# Editing a nanobody against a bacterial DUF1905 domain-containing protein

The target sequence: MPDKDRQSFEGVLYEIPSNYAHINNVAMDVPEHVSKSFGIQGNIPVSGTADTAPIISTLVPTGGGRHRLFLNAEVRAAIGKGPGDLVQITVTFDPKDRTPELPGDLESALRDNDAWEAWEALRPSRRKGTLVYLADARRPETRAKRIDQIVHAAKQEGASRMSQADGSG

The starting nanobody, numbered sequentially along its chain: ELQLVESGGGLVQAGGSLTVSCAASGDSIRRSLMGWSRQAPGKERELVAEIVSNGPANYADTVKGRFTISRDNAKNTLYLQMNSLKPEDTAMYYCAARHVKRGKLEDHWGQGTQVTVSG

Co-folded model of the target and the binder:
């Protein structure tokens, strides 16, 4: 059946705590049978719609074979919804490789600003999202600005993670 | 402060039907992800069915076509209609809510109601 790849479900939006004020922190649960239908334990790249708005996203694992779907601020504004609201999702598996290789200018910036270890300590999904963000910059001015932002964010997240882990292991 | 109380469990013959109910109090379930889970002796708890206010409902493969989850938002009540019952459906059935209050997610569970299918 062509519809075996397409999944439709409804969810309620809720806040996820975030260490970075500008990072998307609103998500909804993916029903267990939807997670099982895709048959992937890790990240599941998908595309489709949230209500009437198009989305390109990744179902993020939460353990036990289950996932959650983050809805960024642009999508939430487009559908007029936020935490506590119901959203209708329709998505298909969309496995296009969206992770660019590490650019030489970013690597140089990370090493030159003592941020390489912090970058390496970020979760793989965080690094992937960051590389997509950088690759989306078409102008040299915008690209340089985003590299500065990435270096700053890596150092902050690395320092926060080091503080949380240093006493407990 | 959402509270959930199940009722309607009991003994039923194989092939029979039974409806279990979950009465919610303290807050509205209108925008909650509501569900039924079950736990048979010696088994892990498993999801049976779940529904958000405007559907559609989602079902475990083992009950699809036989069970129907529904909700009555005016009575603040969740239902599970179980048809064509099998001895394998014998379990404690729990009502659960993933409830959003002030934008934050909270999980709520009832105490459960026993369903026993004989024959």
């Amino acid at each position: 059946m062509p519809d075996k790849d397409r999944q439709s479900f409804e969810g309620v939006l809720y806040e996820i705590p975030s260490n970075y004020a500008h990072i998307n922190n609103v998500a909804m649960d993916v029903p267990e049978h939807v997670s099982k239908s895709f048959g992937i334990q890790g990240n599941i790249p998908v595309s489709g719609t949230a209500d009437t708005a198009p989305i390109i996203s990744t179902l993020v694992p939460t353990g036990g074979g289950r996932h959650r779907l983050f809805l960024n601020a642009e999508v939430r504004a487009a559908i007029g919804k936020g935490p506590g609201d119901l959203v209708q999702i329709t998505v298909t598996f969309d496995p296009k490789d969206r992770t660019p290789e590490l650019p030489g200018d970013l690597e140089s910036a990370l090493r030159d600003n003592d941020a390489w270890e912090a970058w390496e300590a970020l979760r793989p999904s965080r690094r992937k999202g960051t590389l997509v963000y950088l690759a989306d910059a078409r102008r040299p001015e915008t690209r340089a600005k985003r590299i500065d932002q990435i270096v700053h964010a890596a150092k902050q997240e690395g320092a926060s993670r080091m503080s949380q882990a240093d006493g407990s292991g | 402060e959402l509270q959930l109380v199940e009722s309607g469990g009991g003994l039923v013959q194989a092939g029979g039907s039974l409806t279990v109910s979950c009465a919610a109090s303290g807050d509205s379930i209108r925008r909650s992800l509501m569900g039924w889970s079950r736990q048979a002796p010696g088994k892990e708890r498993e999801l049976v069915a779940e529904i958000v206010s405007n559907g559609p409902a989602n079902y475990a493969d083992t009950v699809k076509g036989r069970f129907t989850i529904s909700r009555d938002n005016a009575k603040n009540t969740l239902y599970l209609q179980m048809n064509s019952l099998k001895p394998e459906d014998t379990a404690m059935y729990y009502c659960a809510a993933r409830h959003v209050k002030r934008g934050k997610l909270e999980d709520h569970w009832g105490q459960g109601t026993q369903v026993t299918v004989s024959g």

Every structure and binding outcome here came from computational prediction, not measurement.

## The CDR2 and CDR3 contacts

Our first mutant changed N to Y at position 58, in CDR2, where the asparagine lay against target P31 and H33 and hydrogen-bonded to the histidine. Introducing tyrosine increased the predicted affinity, and this became the working design. Y58 kept both neighbours without that hydrogen bond. Elsewhere, binder L47 met target E32, while links to target D85 and E10 disappeared. The broad ring probably covered this patch better.

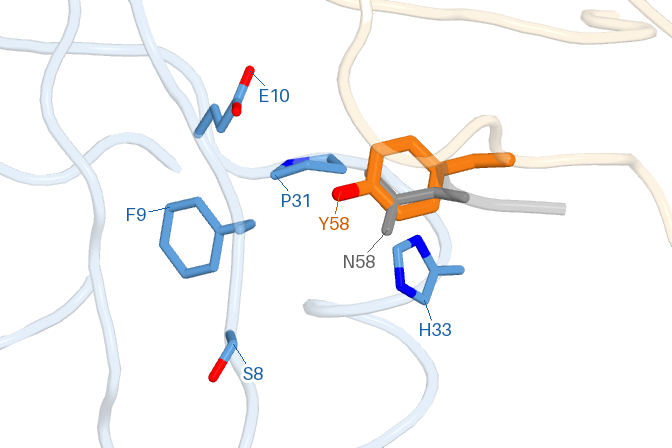
N to Y at position 58 near target P31 and H33, with the old side chain gray, the new one orange and target residues blue. Throughout, dashed lines are the polar contacts of just the one model drawn; some don't hold up in repeat predictions, and the text doesn't count them.

Next came G to N at position 103, in CDR3, where the backbone hydrogen-bonded to that of target E15. The computed verdict was a loss. No reliable binding arrangement emerged, but the loop may have needed glycine's flexibility.

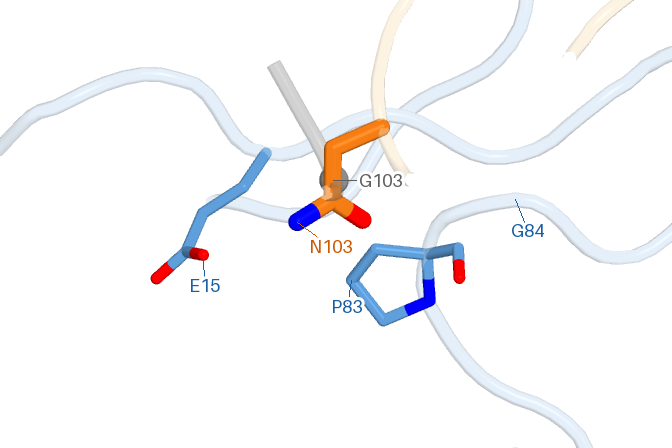
G to N at position 103, with target E15, P83 and G84.

Also in CDR3 was R to H at position 98. The arginine formed a salt bridge with target D29, though it sat near the target's positive R68. This edit was predicted to make the nanobody bind far worse. Its placement became uncertain, plausibly because a shorter, mostly neutral histidine could not replace the bridge.

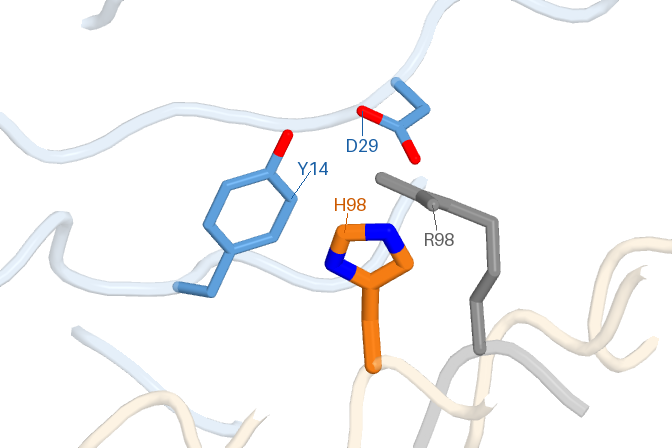
R to H at position 98, with target Y14 and D29.

Back in CDR2, E to R at position 50 replaced a glutamate that paired with target R66 and hydrogen-bonded to the backbone of target E32. In the model, this was a large setback, leaving no trustworthy complex. Reversing the charge likely turned attraction to R66 into repulsion.

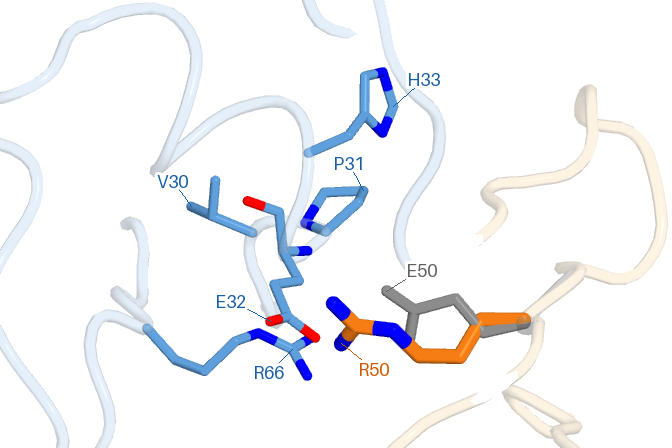
E to R at position 50, overlaid on the earlier pose near target E32 and R66.

## CDR1 and the base of CDR3

One mutant combined R to T at position 31, in CDR1, with D to E at position 107, in CDR3. The arginine only grazed target V12, G84 and L86, and the aspartate had no consistent partner. Together they raised the expected affinity, and both entered the working design. T31 just brushed target V12 and E107 still lacked a partner, so the contacts did not explain the gain.

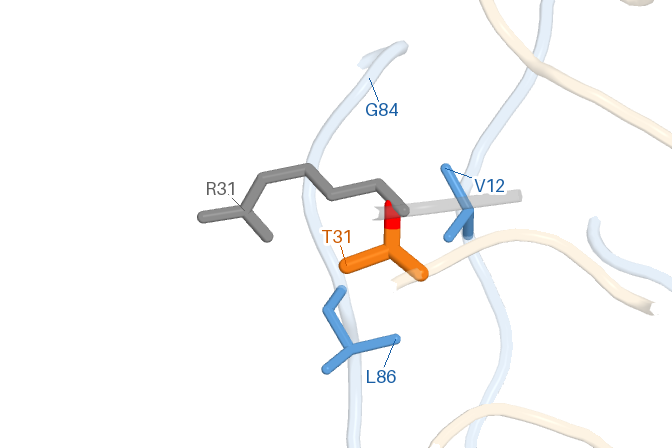
R to T at position 31, with target V12, G84 and L86.

## The CDR2 surface and position 98

Another paired S to I at position 53 with Y to E at position 58. The serine lightly touched target E10 and L86; the tyrosine now rested on target E32 and H33 and hydrogen-bonded to K36. The prediction came back as a loss. I53 settled against target L86, but E58 kept only target H33. Binder N54 and P56 gained contacts, while V52 lost its own. Trading a ring for an acid near target E32 may have hurt, though neither edit was tested alone.

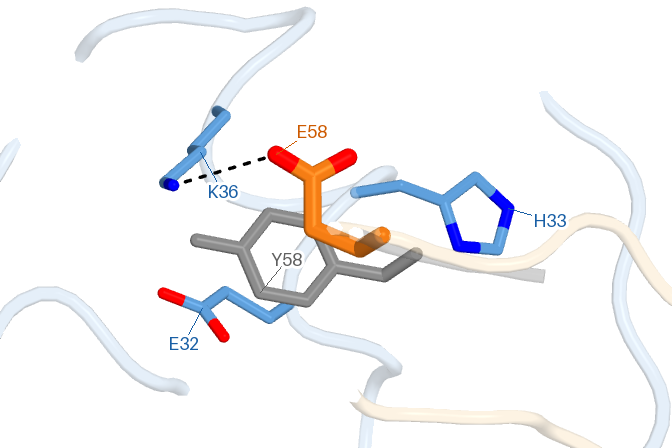
Y to E at position 58, with target E32, H33 and K36.

Then came V to I at position 52, whose valine leaned on target E10, together with Y to K at position 58, beside target E32, H33 and K36. Modelled binding was far worse, with no dependable pose. Target K36 might have repelled the lysine, or isoleucine might have crowded its site.

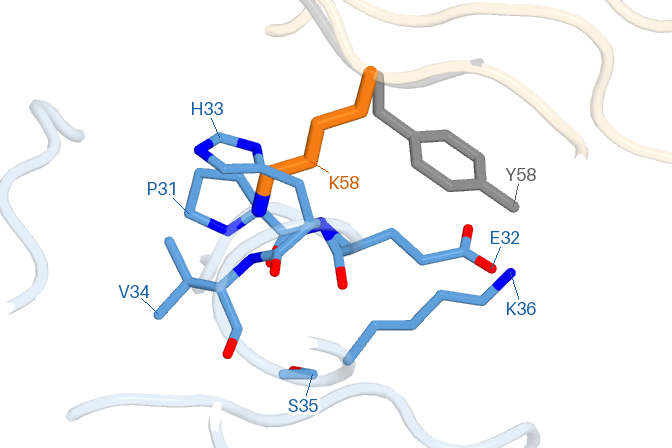
Y to K at position 58, overlaid on the earlier pose near target E32, H33 and K36.

What about Y to V at position 58 alone, at that same patch? It was a major setback for predicted binding, and the complex could not be placed reliably. A short, branched side chain presumably lacked the ring's reach and flat surface.

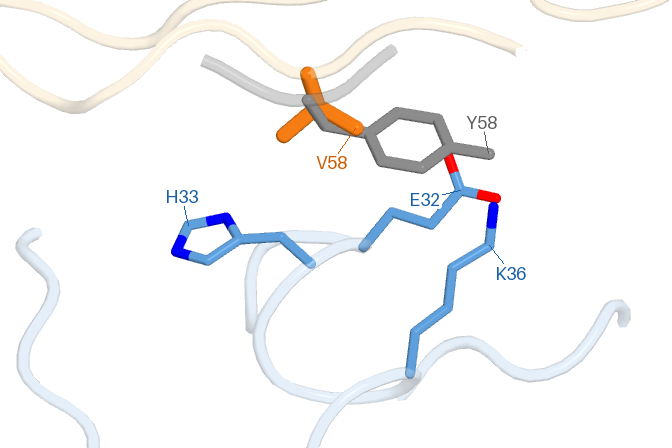
Y to V at position 58, with target E32, H33 and K36.

R to Y at position 98 again replaced the partner of target D29. Introducing it sharply decreased the computed affinity. No convincing arrangement remained, suggesting that aromatic bulk could not stand in for arginine's charged tip.

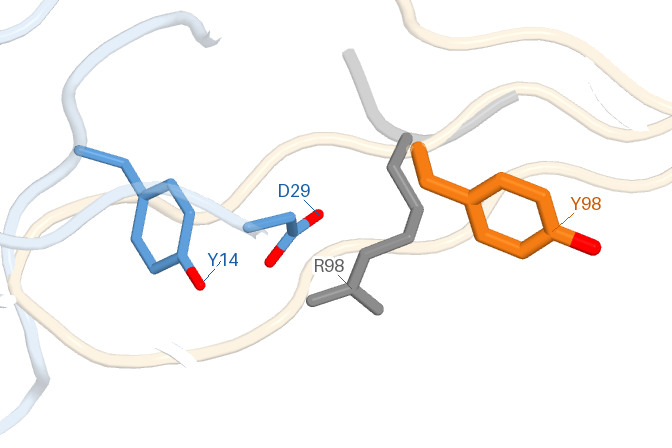
R to Y at position 98, overlaid on the earlier pose near target Y14 and D29.

V to Y at position 52 arrived with R to K at position 98, altering the partners of target E10 and D29, respectively. The predicted result was a heavy loss, with the pose unresolved. Lysine kept the charge, so perhaps arginine's forked geometry mattered, or perhaps tyrosine was too large at 52.

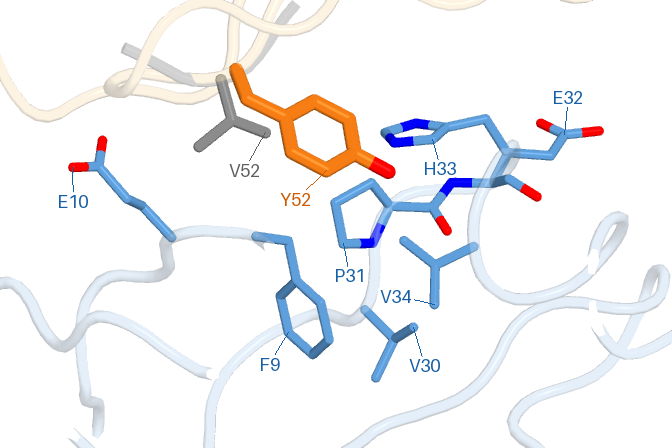
V to Y at position 52, overlaid on the earlier pose near target E10 and P31.

S to R at position 53 replaced the serine skimming target E10 and L86. The nanobody was expected to bind much worse, and found no clear placement. Despite the nearby acid, there may have been no room for a long, charged side chain.

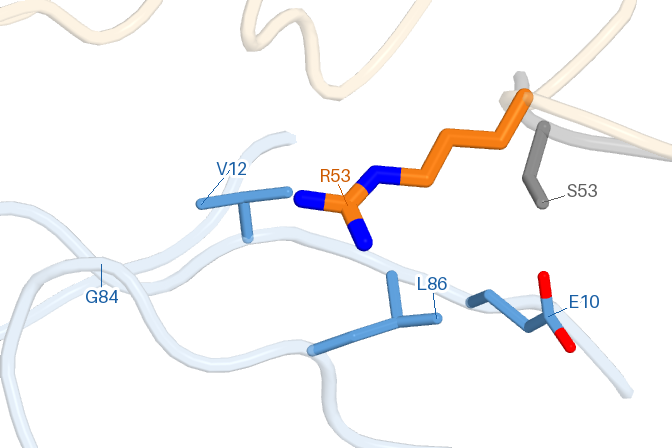
S to R at position 53, with target E10, V12 and L86.

## Around target V12, Y14 and P31

In CDR3, V to A at position 100 trimmed a side chain that lay against target V12 and Y14. This was a large improvement in predicted binding, and it joined the working design. A100 retained target Y14, while the binder's framework R45 gained a salt bridge to target E32, albeit near positive K36. The smaller residue may have let the whole nanobody seat more comfortably.

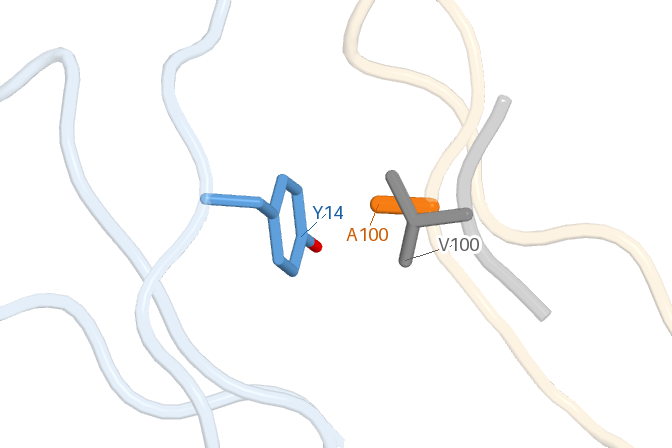
V to A at position 100 beside target Y14, with the old binder overlaid on the new pose.

In CDR1, L to F at position 33 enlarged the residue resting on target P31. Introducing phenylalanine greatly reduced the modelled affinity. There was no credible complex to inspect, but the rigid ring probably overfilled leucine's space.

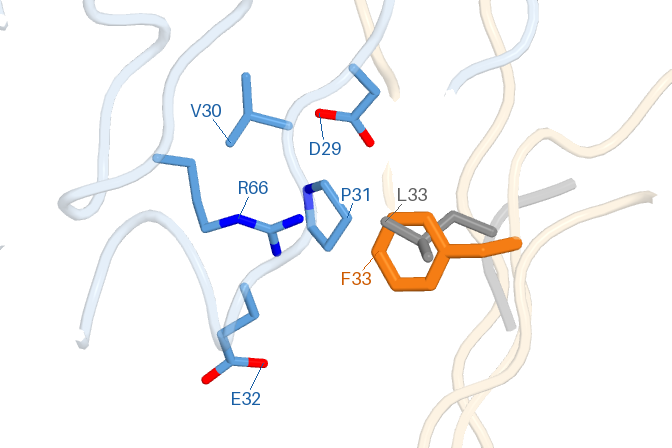
L to F at position 33, overlaid on the earlier pose near target D29, P31 and R66.

T to R at position 31 and Y to N at position 58 restored starting residues where the working design now touched target V12 and H33, respectively. The calculation returned a steep loss and no secure pose. That fitted the earlier preference for tyrosine, although the arginine may also have contributed.

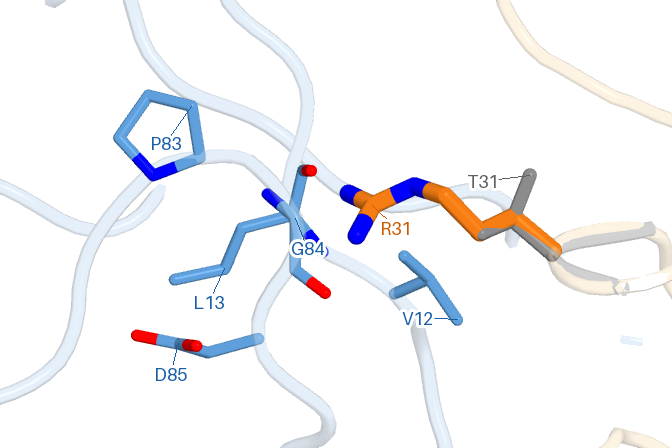
T to R at position 31, overlaid on the earlier pose near target V12 and D85.

S to M at position 53 came with Y to T at position 58. Here the serine sat against target L86, and the tyrosine against target H33. This pair made predicted binding far worse and left the placement in doubt. Losing the ring was again a plausible cause, as was extra bulk at 53.

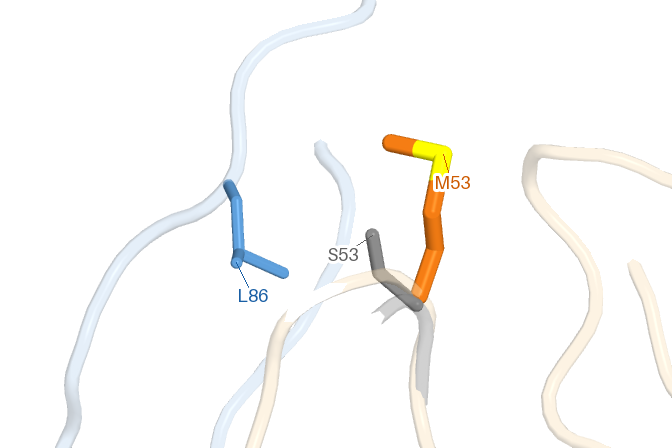
S to M at position 53, overlaid on the earlier pose near target L86.

## Around target E15 and R66

G to H at position 103 replaced a glycine that now only skirted target Y14 through P17, and R68. It was a setback for computed binding. H103 met target E15, binder R102 made a backbone hydrogen bond there, and binder R98 and A100 added packing. But binder E107 lost a salt bridge it had by then formed with target R66. Replacing glycine may have shifted the loop at a cost the new contacts could not repay.

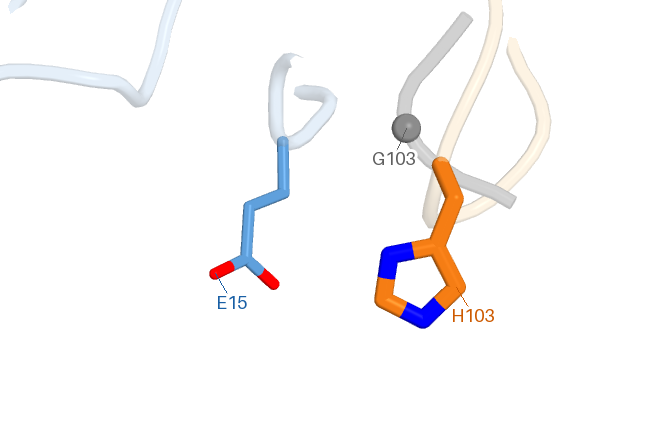
G to H at position 103 beside target E15, with the old binder overlaid on the new pose.

E to N at position 50 was paired with R to D at position 98. The glutamate hydrogen-bonded to target E32 and H33, while the arginine bridged to target D29 and lay against R66. Introducing both cut the predicted affinity severely, and no reliable pose survived. Aspartate likely repelled target D29, and asparagine may have fallen short of glutamate's partners.

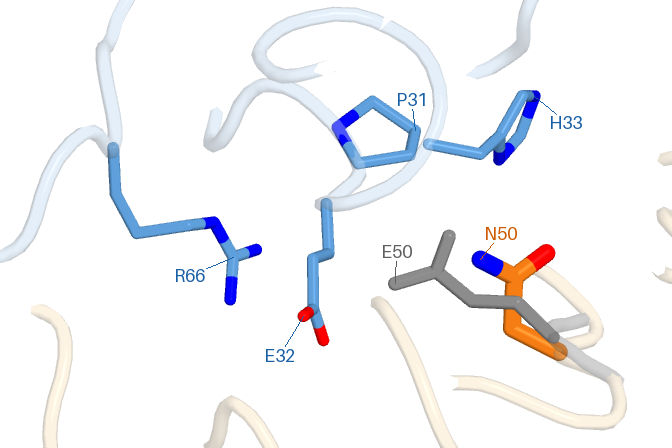
E to N at position 50, overlaid on the earlier pose near target E32, H33 and R66.

## The whole interface

The best design carried N to Y at position 58, R to T at position 31, D to E at position 107 and V to A at position 100. It was predicted to bind far better than the start, with a confidently modelled interface.

Its sequence: ELQLVESGGGLVQAGGSLTVSCAASGDSIRTSLMGWSRQAPGKERELVAEIVSNGPAYYADTVKGRFTISRDNAKNTLYLQMNSLKPEDTAMYYCAARHAKRGKLEEHWGQGTQVTVSG

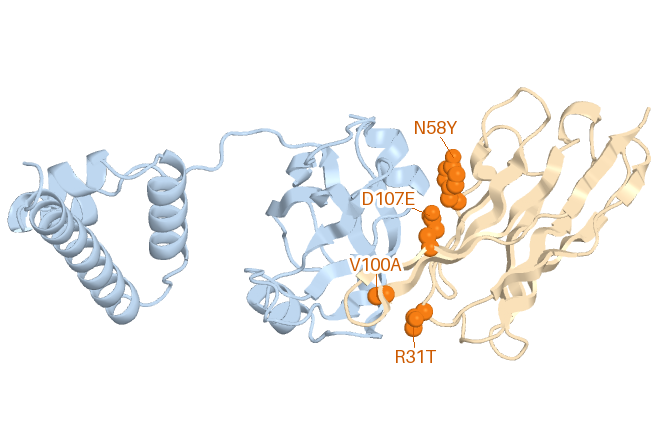
The final complex, with the target pale blue, the binder pale orange and side chains differing from the start as orange spheres.

So what did this target want? The predictions favored arginine at binder position 98, paired with target D29, and glutamate at 50, accepting hydrogen bonds from the backbone of target E32 and H33. Binder R45 and E107 added salt bridges to target E32 and R66. For packing, they favored tyrosine at 58 against target H33 and leucine at 33 against target P31, supported by binder L47 and L105.

Elsewhere, the predictions preferred compact residues: alanine at 100 against target Y14, glycine at 103 and serine at 53. Threonine at 31 and valine at 52 fitted that pattern, though those positions changed only in paired edits. The things to avoid, by these predictions, were reversing the charge at 50, replacing the arginine at 98, giving up the ring at 58, and adding bulk at 33, 53 or 103.